Researcher: The binder covers a largely hydrophobic patch of helices and loops on a helix-turn-helix protein from Clostridia. The target sequence is: MERPRFDIVASGERMREIRRQRNISVKQVMEYMGFESTQAVYKWEAGKCYPQADNLVALAILYNVSPMELLVEEDRVSSSSCLWGNLFAA

The starting nanobody, numbered sequentially along its chain, is: QVQLVESGGGSVQPGGSLRLSCVVSGYTFSIFFIGWFRQVPGKGLEWVSGIIWKKGGTYYADSVKGRFTISQDNAKNTVYLQMNSLKPEDTAMYYCAAFTYDSSTENYGSYWGKGTQVTVSS

Co-folded model of the target and the binder:
């Protein structure tokens, strides 16, 4: 079975959407992570880079979601029936 | 490269139980999360349950909470899905998938098993 690829921009947008739904500020994420600035969180949400796996898991715990709800599959083929659609849609 | 092999599927009557196993091998250092997914023919994949690799931490779709339990045996690199109080709507092909992060490429990926059939009917 072909493996899904992830879309870094869509994944960042999903992270922002979930954070906002939980009423969590970027500064609160920074403080939870122990970061010195908000730069990393903004970069993730803008799709400039992924969080490393440890940080992705930490975000999932903070947002009370599965780590996979923070990653969005890339659209691989224009298909009326997307086998690899949003696997973790709530 | 990660390989996953599911087993434990079969046919049961409503209210019955099954335990699925997913044996994971290969480059397992890259894995951070294992999930169970299911698919009814002609439908998309539905996420069922997941576990944070090695560290624990379990997640369930609302449709299976209280009935299914995911667990892992770290010594055997095996993830289990205990399915209790099975219903006809649980009938599907069940897949396990490993989700990976590669620090050298800074990218996420996934690997999937071939699936095991679960059929719940009177």
């Amino acid at each position: 079975m072909e493996r899904p690829r992830f879309d870094i921009v869509a994944s960042g947008e999903r992270m922002r959407e979930i954070r906002r739904q939980r009423n969590i500020s970027v500064k609160q994420v920074m403080e939870y992570m122990g970061f010195e600035s908000t730069q990393a969180v903004y970069k993730w949400e803008a799709g400039k880079c992924y969080p490393q796996a440890d940080n992705l898991v930490a975000l999932a715990i903070l947002y009370n979601v599965s780590p996979m709800e923070l990653l969005v599959e890339e659209d691989r083929v224009s298909s009326s029936s997307c086998l690899w659609g949003n696997l973790f849609a709530a | 490269q990660v390989q996953l092999v599911e087993s434990g599927g079969g046919s049961v009557q409503p209210g019955g139980s099954l335990r699925l196993s997913c044996v994971v091998s290969g480059y397992t250092f890259s894995i951070f999360f294992i999930g169970w997914f299911r698919q009814v023919p002609g439908k998309g994949l539905e996420w069922v349950s997941g576990i944070i690799w090695k560290k624990g931490g379990t997640y369930y779709a609302d449709s299976v909470k209280g009935r299914f339990t995911i667990s892992q045996d770290n010594a055997k690199n095996t993830v289990y899905l205990q399915m209790n109080s099975l219903k006809p709507e649980d009938t599907a092909m069940y897949y396990c998938a490993a989700f990976t992060y590669d620090s050298s490429t800074e990218n996420y990926g996934s690997y999937w098993g071939k699936g095991t059939q679960v059929t719940v009917s009177s």

How do they meet?

Modeller: The binder's CDR1 and CDR3 cover target Phe6, Ala53, Leu56 and Met68, CDR2 lies along target Val65 to Pro67, and the framework touches both ends of the target chain. All structures and outcomes here are computed, so they are plausible but unconfirmed by measurement.

Researcher: What comes of Tyr101→Trp with Gly109→Asp in the binder's CDR3?

Modeller: Tyr101 rests on target Gln52 and Ala53, while Gly109 only grazes target Phe6. The pair is predicted to boost binding, and this mutant becomes the incumbent, the design that further changes build on. Trp101 keeps the old contacts and adds target Tyr50, Asp109 still grazes Phe6, and binder Trp47 loses target Phe88. The larger ring may bury more surface, though neither change is tested alone.

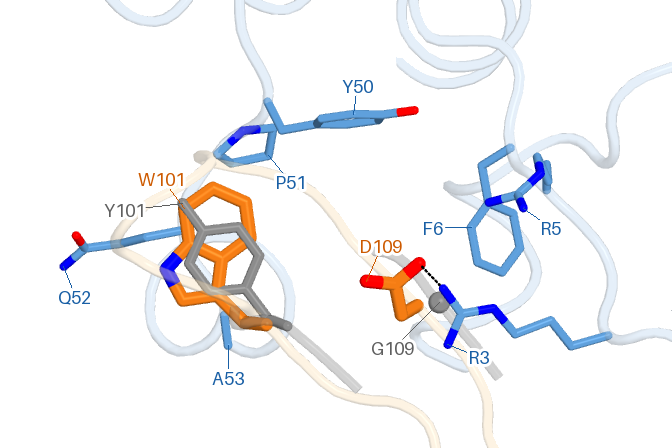
Tyr101→Trp and Gly109→Asp near target Phe6, Tyr50, Gln52 and Ala53, with old side chains gray, new ones orange and target residues blue. These views use one predicted model apiece and draw its polar contacts as dashes; the text follows the consensus of the predictions, so the two can differ.

Researcher: And Phe32→Leu with Asp109→Glu?

Modeller: Phe32, in CDR1, sits against target Ala53, Leu56 and Met68, and Asp109 is marginal to the interface. This mutant is expected to be a far weaker binder than the incumbent. It has no reliable placement on the target, so its contacts are unknown. Leucine may underfill the ring's space, but the glutamate could also contribute.

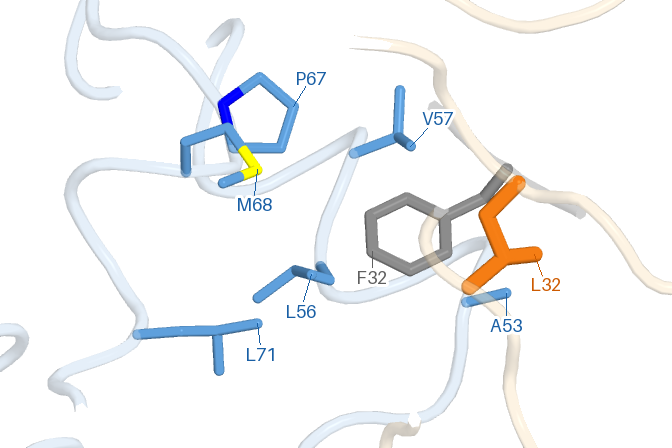
Phe32→Leu beside target Ala53, Leu56 and Met68.

Researcher: What about Tyr111→Lys?

Modeller: Tyr111, at the end of CDR3, brushes target Arg3. The change is predicted to diminish binding, so it is set aside. Lysine makes the same faint contact, which leaves the loss unexplained.

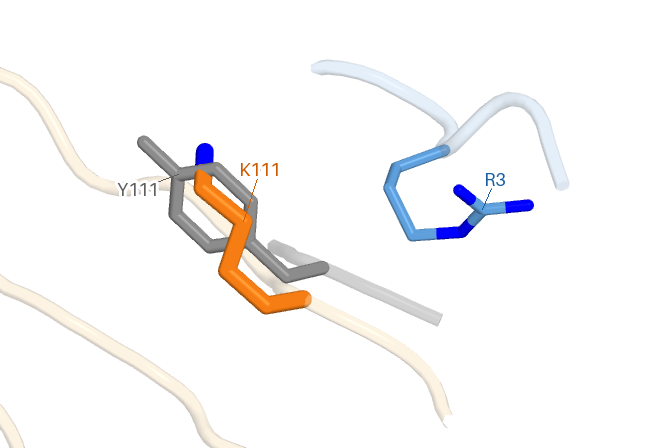
Tyr111→Lys next to target Arg3.

Researcher: How does Tyr108→Lys fare?

Modeller: Tyr108, in CDR3, nestles among target Phe6, Tyr50, Ala53, Leu56 and Leu71, and hydrogen-bonds to the target backbone at Pro51, Gln52 and Ala53. Lysine here is predicted to diminish binding sharply. No dependable complex emerges, probably because a flexible, charged chain suits this mostly nonpolar pocket poorly and cannot replace the ring's packing.

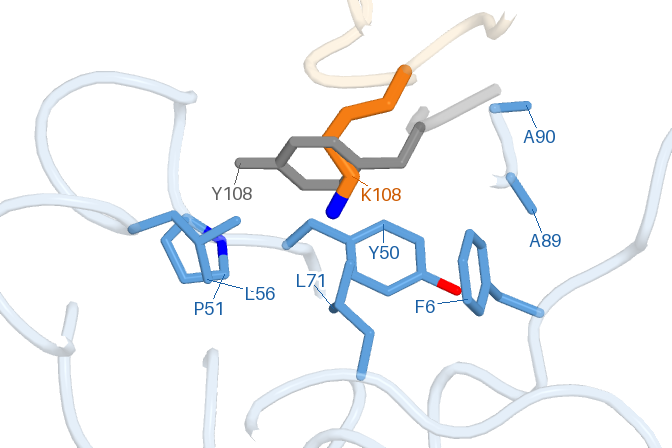
Tyr108→Lys among target Phe6, Tyr50, Leu56 and Leu71.

Researcher: And Tyr108→Leu?

Modeller: This replaces the same tyrosine, with its pocket contacts and backbone hydrogen bonds. A much weaker binder is expected, and its position on the target is uncertain. Hydrophobicity alone seems insufficient, since leucine is shorter and has neither a flat ring nor a hydroxyl.

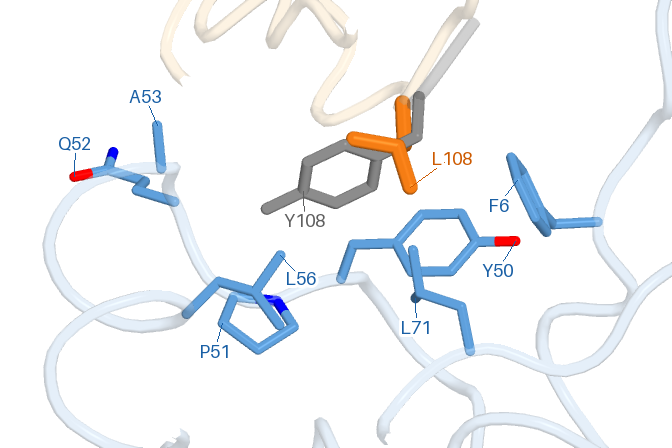
Tyr108→Leu with target Phe6, Tyr50, Pro51, Gln52 and Ala53.

Researcher: Suppose Phe33→Leu, Trp101→Tyr and Tyr108→Ser come together.

Modeller: Phe33, in CDR1, covers target Pro67 and Met68. Trp101 lies on target Tyr50, Gln52 and Ala53, beside the pocket holding binder Tyr108. Together the changes are predicted to diminish binding greatly, with no trustworthy arrangement of the chains. Each shrinks a side chain at the interface, so lost packing is likely, but the blame cannot be apportioned.

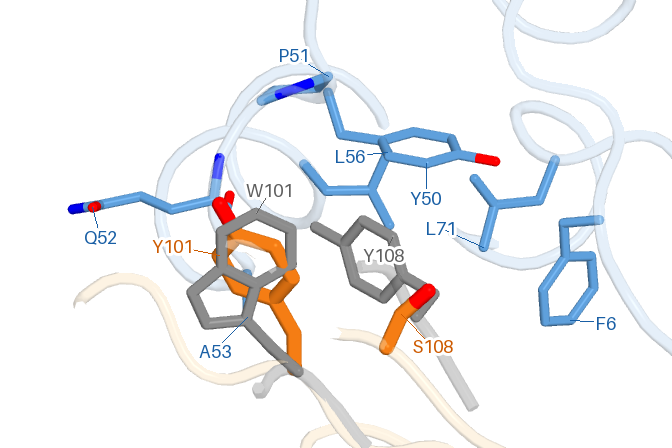
Tyr108→Ser and Trp101→Tyr, laid onto the earlier design's pose, near target Tyr50, Gln52 and Ala53.

Researcher: What does Tyr59→Arg do in CDR2?

Modeller: Tyr59 lies along target Val65, Ser66 and Pro67. The mutant is expected to be a far weaker binder. The nanobody shifts, and Arg59 hydrogen-bonds to the Val65 backbone and touches Ser66, without the packing against Val65 and Pro67. Aromatic rings stack well on proline, and the hydrogen bond apparently cannot make up for that.

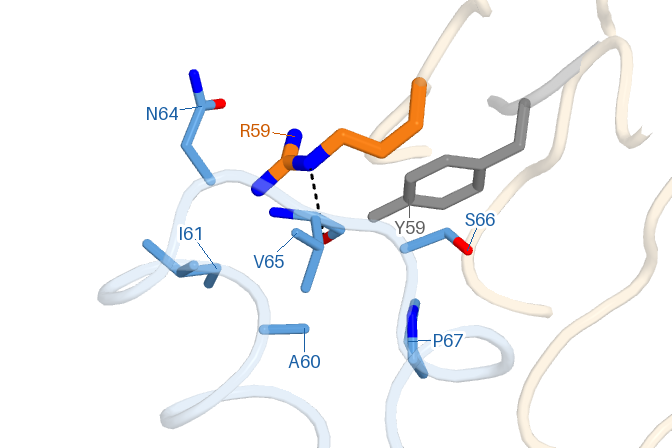
Tyr59→Arg alongside target Val65, Ser66 and Pro67.

Researcher: And Ile52→Pro, also in CDR2?

Modeller: Ile52 leans on target Val57. Proline is predicted to diminish binding severely. It holds no consistent contact with the target, although binder Trp47 picks up target Ser66. Besides giving up a hydrophobic contact, proline may distort CDR2, because it restricts the backbone and lacks an amide hydrogen.

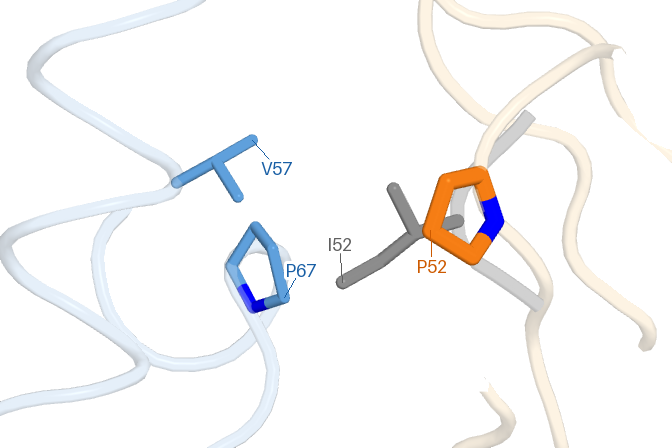
Ile52→Pro near target Val57 and Pro67.

Researcher: What follows from Phe33→Tyr, Phe99→Tyr and Ser110→Thr?

Modeller: Phe33 covers target Pro67 and Met68. In CDR3, Phe99 meets target Phe6, Met68 and Trp84, and Ser110 skims target Arg3 and Pro4. The expectation is a much weaker binder, and no credible complex is predicted. One of the new hydroxyls may be buried without a partner, but this mutant cannot single out a cause.

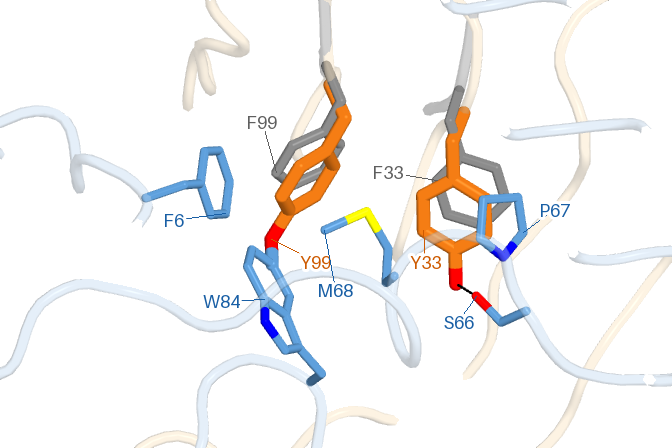
Phe33→Tyr and Phe99→Tyr around target Phe6, Pro67, Met68 and Trp84.

Researcher: How about Asn107→Glu, Ser110→Arg and Tyr111→Lys?

Modeller: These CDR3 residues touch the target only lightly: Asn107 at Tyr50, Ser110 at Arg3 and Pro4, and Tyr111 at Arg3. The combination is predicted to boost binding, and all three changes enter the incumbent. Arg110 lies against target Phe6 and Glu73 and forms a salt bridge with the latter. Glu107 grazes target Arg5 and Tyr50, while Lys111 has no lasting contact. Elsewhere in the binder, Phe32 trades target Met68 for Val57, Phe33 gains target Ser66, and Trp47 gains target Met68. The salt bridge is a plausible cause, though it is not isolated. Since Tyr111→Lys is unfavorable alone, it may simply be carried along.

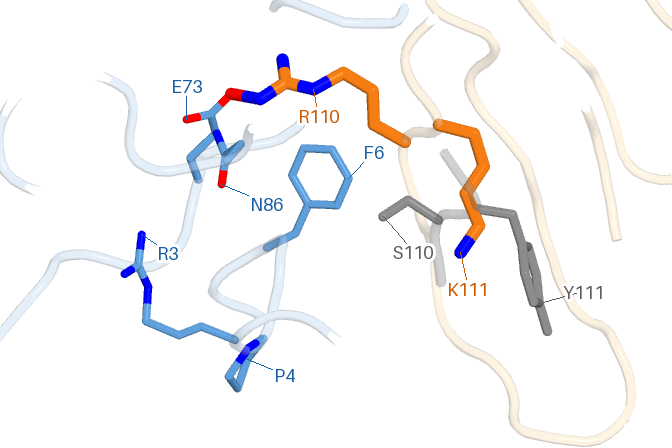
Ser110→Arg and Tyr111→Lys near target Arg3, Phe6 and Glu73.

Researcher: What happens with Phe33→Leu by itself?

Modeller: Phe33 now spans target Ser66, Pro67 and Met68. This single change is predicted to diminish binding greatly, leaving the nanobody without a convincing placement. The broad ring probably covers that stretch in a way the smaller, branched leucine cannot.

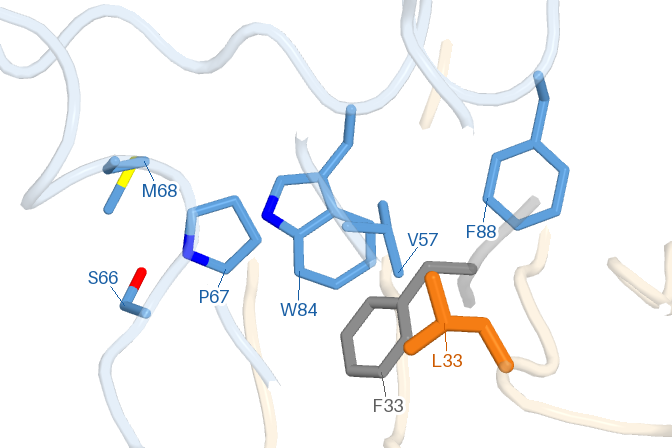
Phe33→Leu facing target Ser66, Pro67 and Met68.

Researcher: And Phe99→Tyr by itself?

Modeller: In the incumbent, Phe99 contacts target Phe6 and Met68. The mutant is expected to be a stronger binder and takes over as incumbent. Tyr99 has the same partners, so the contacts do not explain the gain. The earlier loss involving this change may therefore stem from Phe33→Tyr or Ser110→Thr, although the surrounding CDR3 now differs.

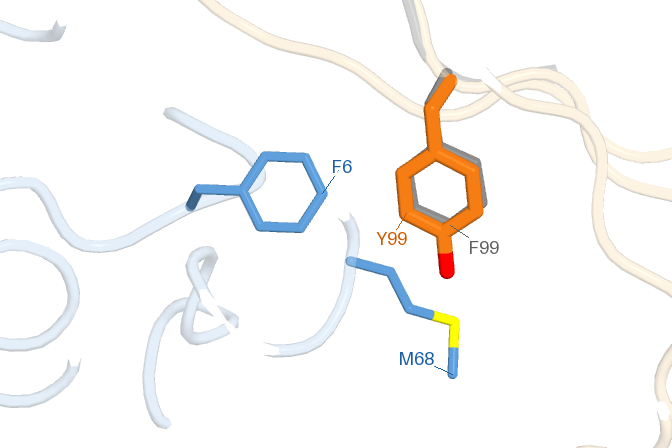
Phe99→Tyr beside target Phe6 and Met68.

Researcher: What is the effect of Tyr59→Asp?

Modeller: Tyr59 runs along target Val65 to Pro67, and now also hydrogen-bonds to the Val65 backbone. Aspartate is predicted to diminish binding steeply, and the complex cannot be modelled with confidence. With both charges faring badly here, the missing ring is a likelier explanation than the sign of the charge.

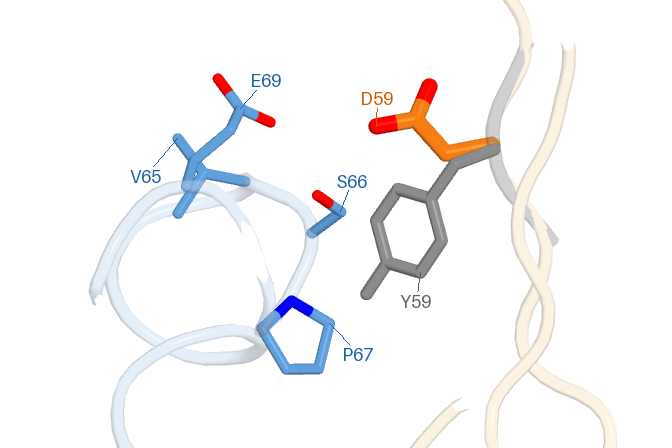
Tyr59→Asp, laid onto the earlier design's pose, by target Val65, Ser66, Pro67 and Glu69.

Researcher: And Tyr59→Arg combined with Tyr108→Ala?

Modeller: Tyr59 holds that same stretch, while Tyr108 occupies the pocket lined by target Phe6, Tyr50 and Leu56. A far weaker binder is expected. The nanobody adopts a different pose, in which Arg59 forms a salt bridge with target Asp7 and touches target Val9 and Trp84, and Ala108 meets target Tyr42. These new contacts probably reflect the loss of the original fit.

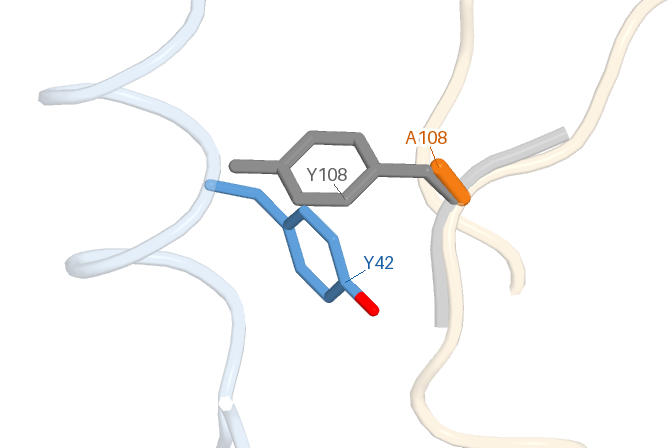
Tyr108→Ala near target Tyr42, with the old binder laid onto the new pose.

Researcher: Where do Phe32→Tyr, Asp109→Asn and Arg110→His lead?

Modeller: Phe32 sits on target Ala53, Leu56, Val57 and Pro67. Asp109 now forms a salt bridge with target Arg5, as Arg110 does with target Glu73, though each also lies near a like charge, target Glu2 and Arg5 respectively. The changes are predicted to diminish binding heavily, and no reliable pose results. Adding a hydroxyl to a nonpolar patch could hurt, as could removing the paired charges, but the effects cannot be separated.

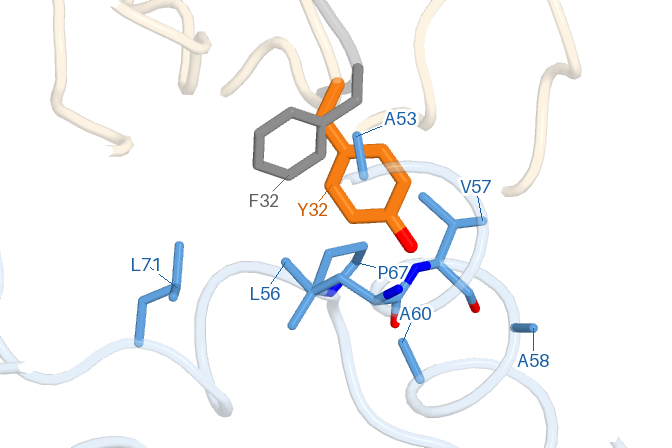
Phe32→Tyr, laid onto the earlier design's pose, among target Ala53, Leu56, Val57 and Pro67.

Researcher: What about Tyr99→Asn with Tyr108→Phe?

Modeller: Tyr99 rests on target Phe6 and Met68, and Tyr108 fills its pocket while bonding to the target backbone from Pro51 to Ala53. This mutant is expected to be a much weaker binder, with its placement unresolved. Phenylalanine keeps the ring but lacks the hydrogen-bonding hydroxyl, and asparagine gives up aromatic packing. Either or both could be responsible.

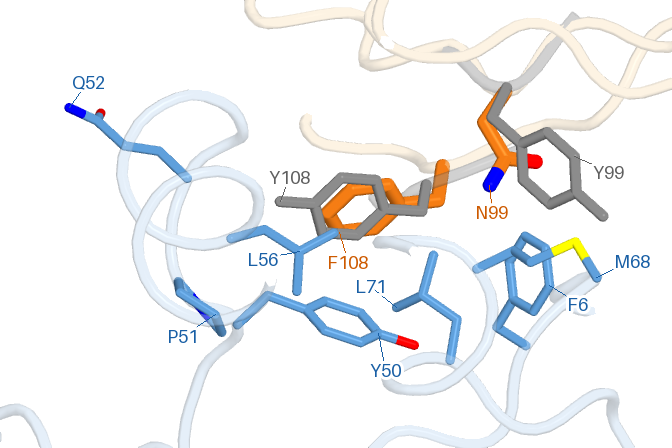
Tyr108→Phe and Tyr99→Asn, laid onto the earlier design's pose, near target Phe6, Pro51, Gln52 and Met68.

Researcher: Which design is best overall?

Modeller: It is the incumbent carrying Phe99→Tyr, Tyr101→Trp, Asn107→Glu, Gly109→Asp, Ser110→Arg and Tyr111→Lys, all in CDR3. It is expected to be a far stronger binder than the starting nanobody, and its interface is predicted with confidence. Its sequence is: QVQLVESGGGSVQPGGSLRLSCVVSGYTFSIFFIGWFRQVPGKGLEWVSGIIWKKGGTYYADSVKGRFTISQDNAKNTVYLQMNSLKPEDTAMYYCAAYTWDSSTEEYDRKWGKGTQVTVSS

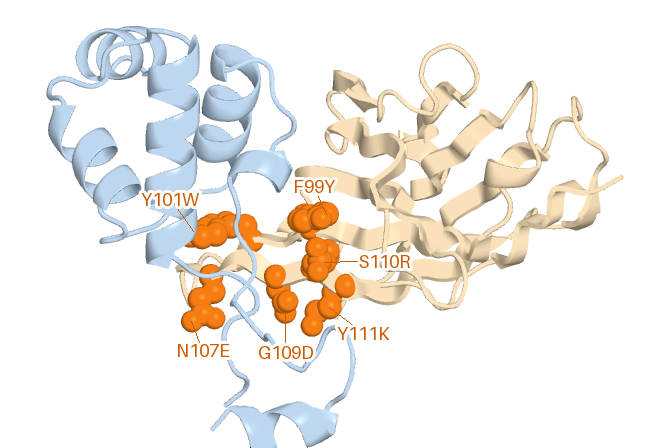
The whole final complex, with the target pale blue, the binder pale orange and the side chains that differ from the start as orange spheres.

Researcher: So what does this target want from a binder?

Modeller: The predictions favor an aromatic core. Binder Tyr108 supplies a ring for the pocket formed by target Phe6, Tyr50, Leu56 and Leu71, along with hydrogen bonds to the nearby backbone. Binder Phe32 and Ile52 cover the nonpolar surface around target Val57, while binder Phe33 and Tyr59 lie against target Ser66 and Pro67. Tyrosine is preferred to phenylalanine at binder position 99, and tryptophan at 101 extends the packing to target Tyr50.

At the rim, the predictions favor complementary charges, with binder Asp109 facing target Arg5 and binder Arg110 facing target Glu73, although these, like Trp101, arrive only alongside other changes. They disfavor proline at binder position 52, charged residues at 59, lysine at 108, and leucine in place of the ring at 33 or 108. Replacing binder Phe32 also looks risky, though that evidence comes only from combined changes.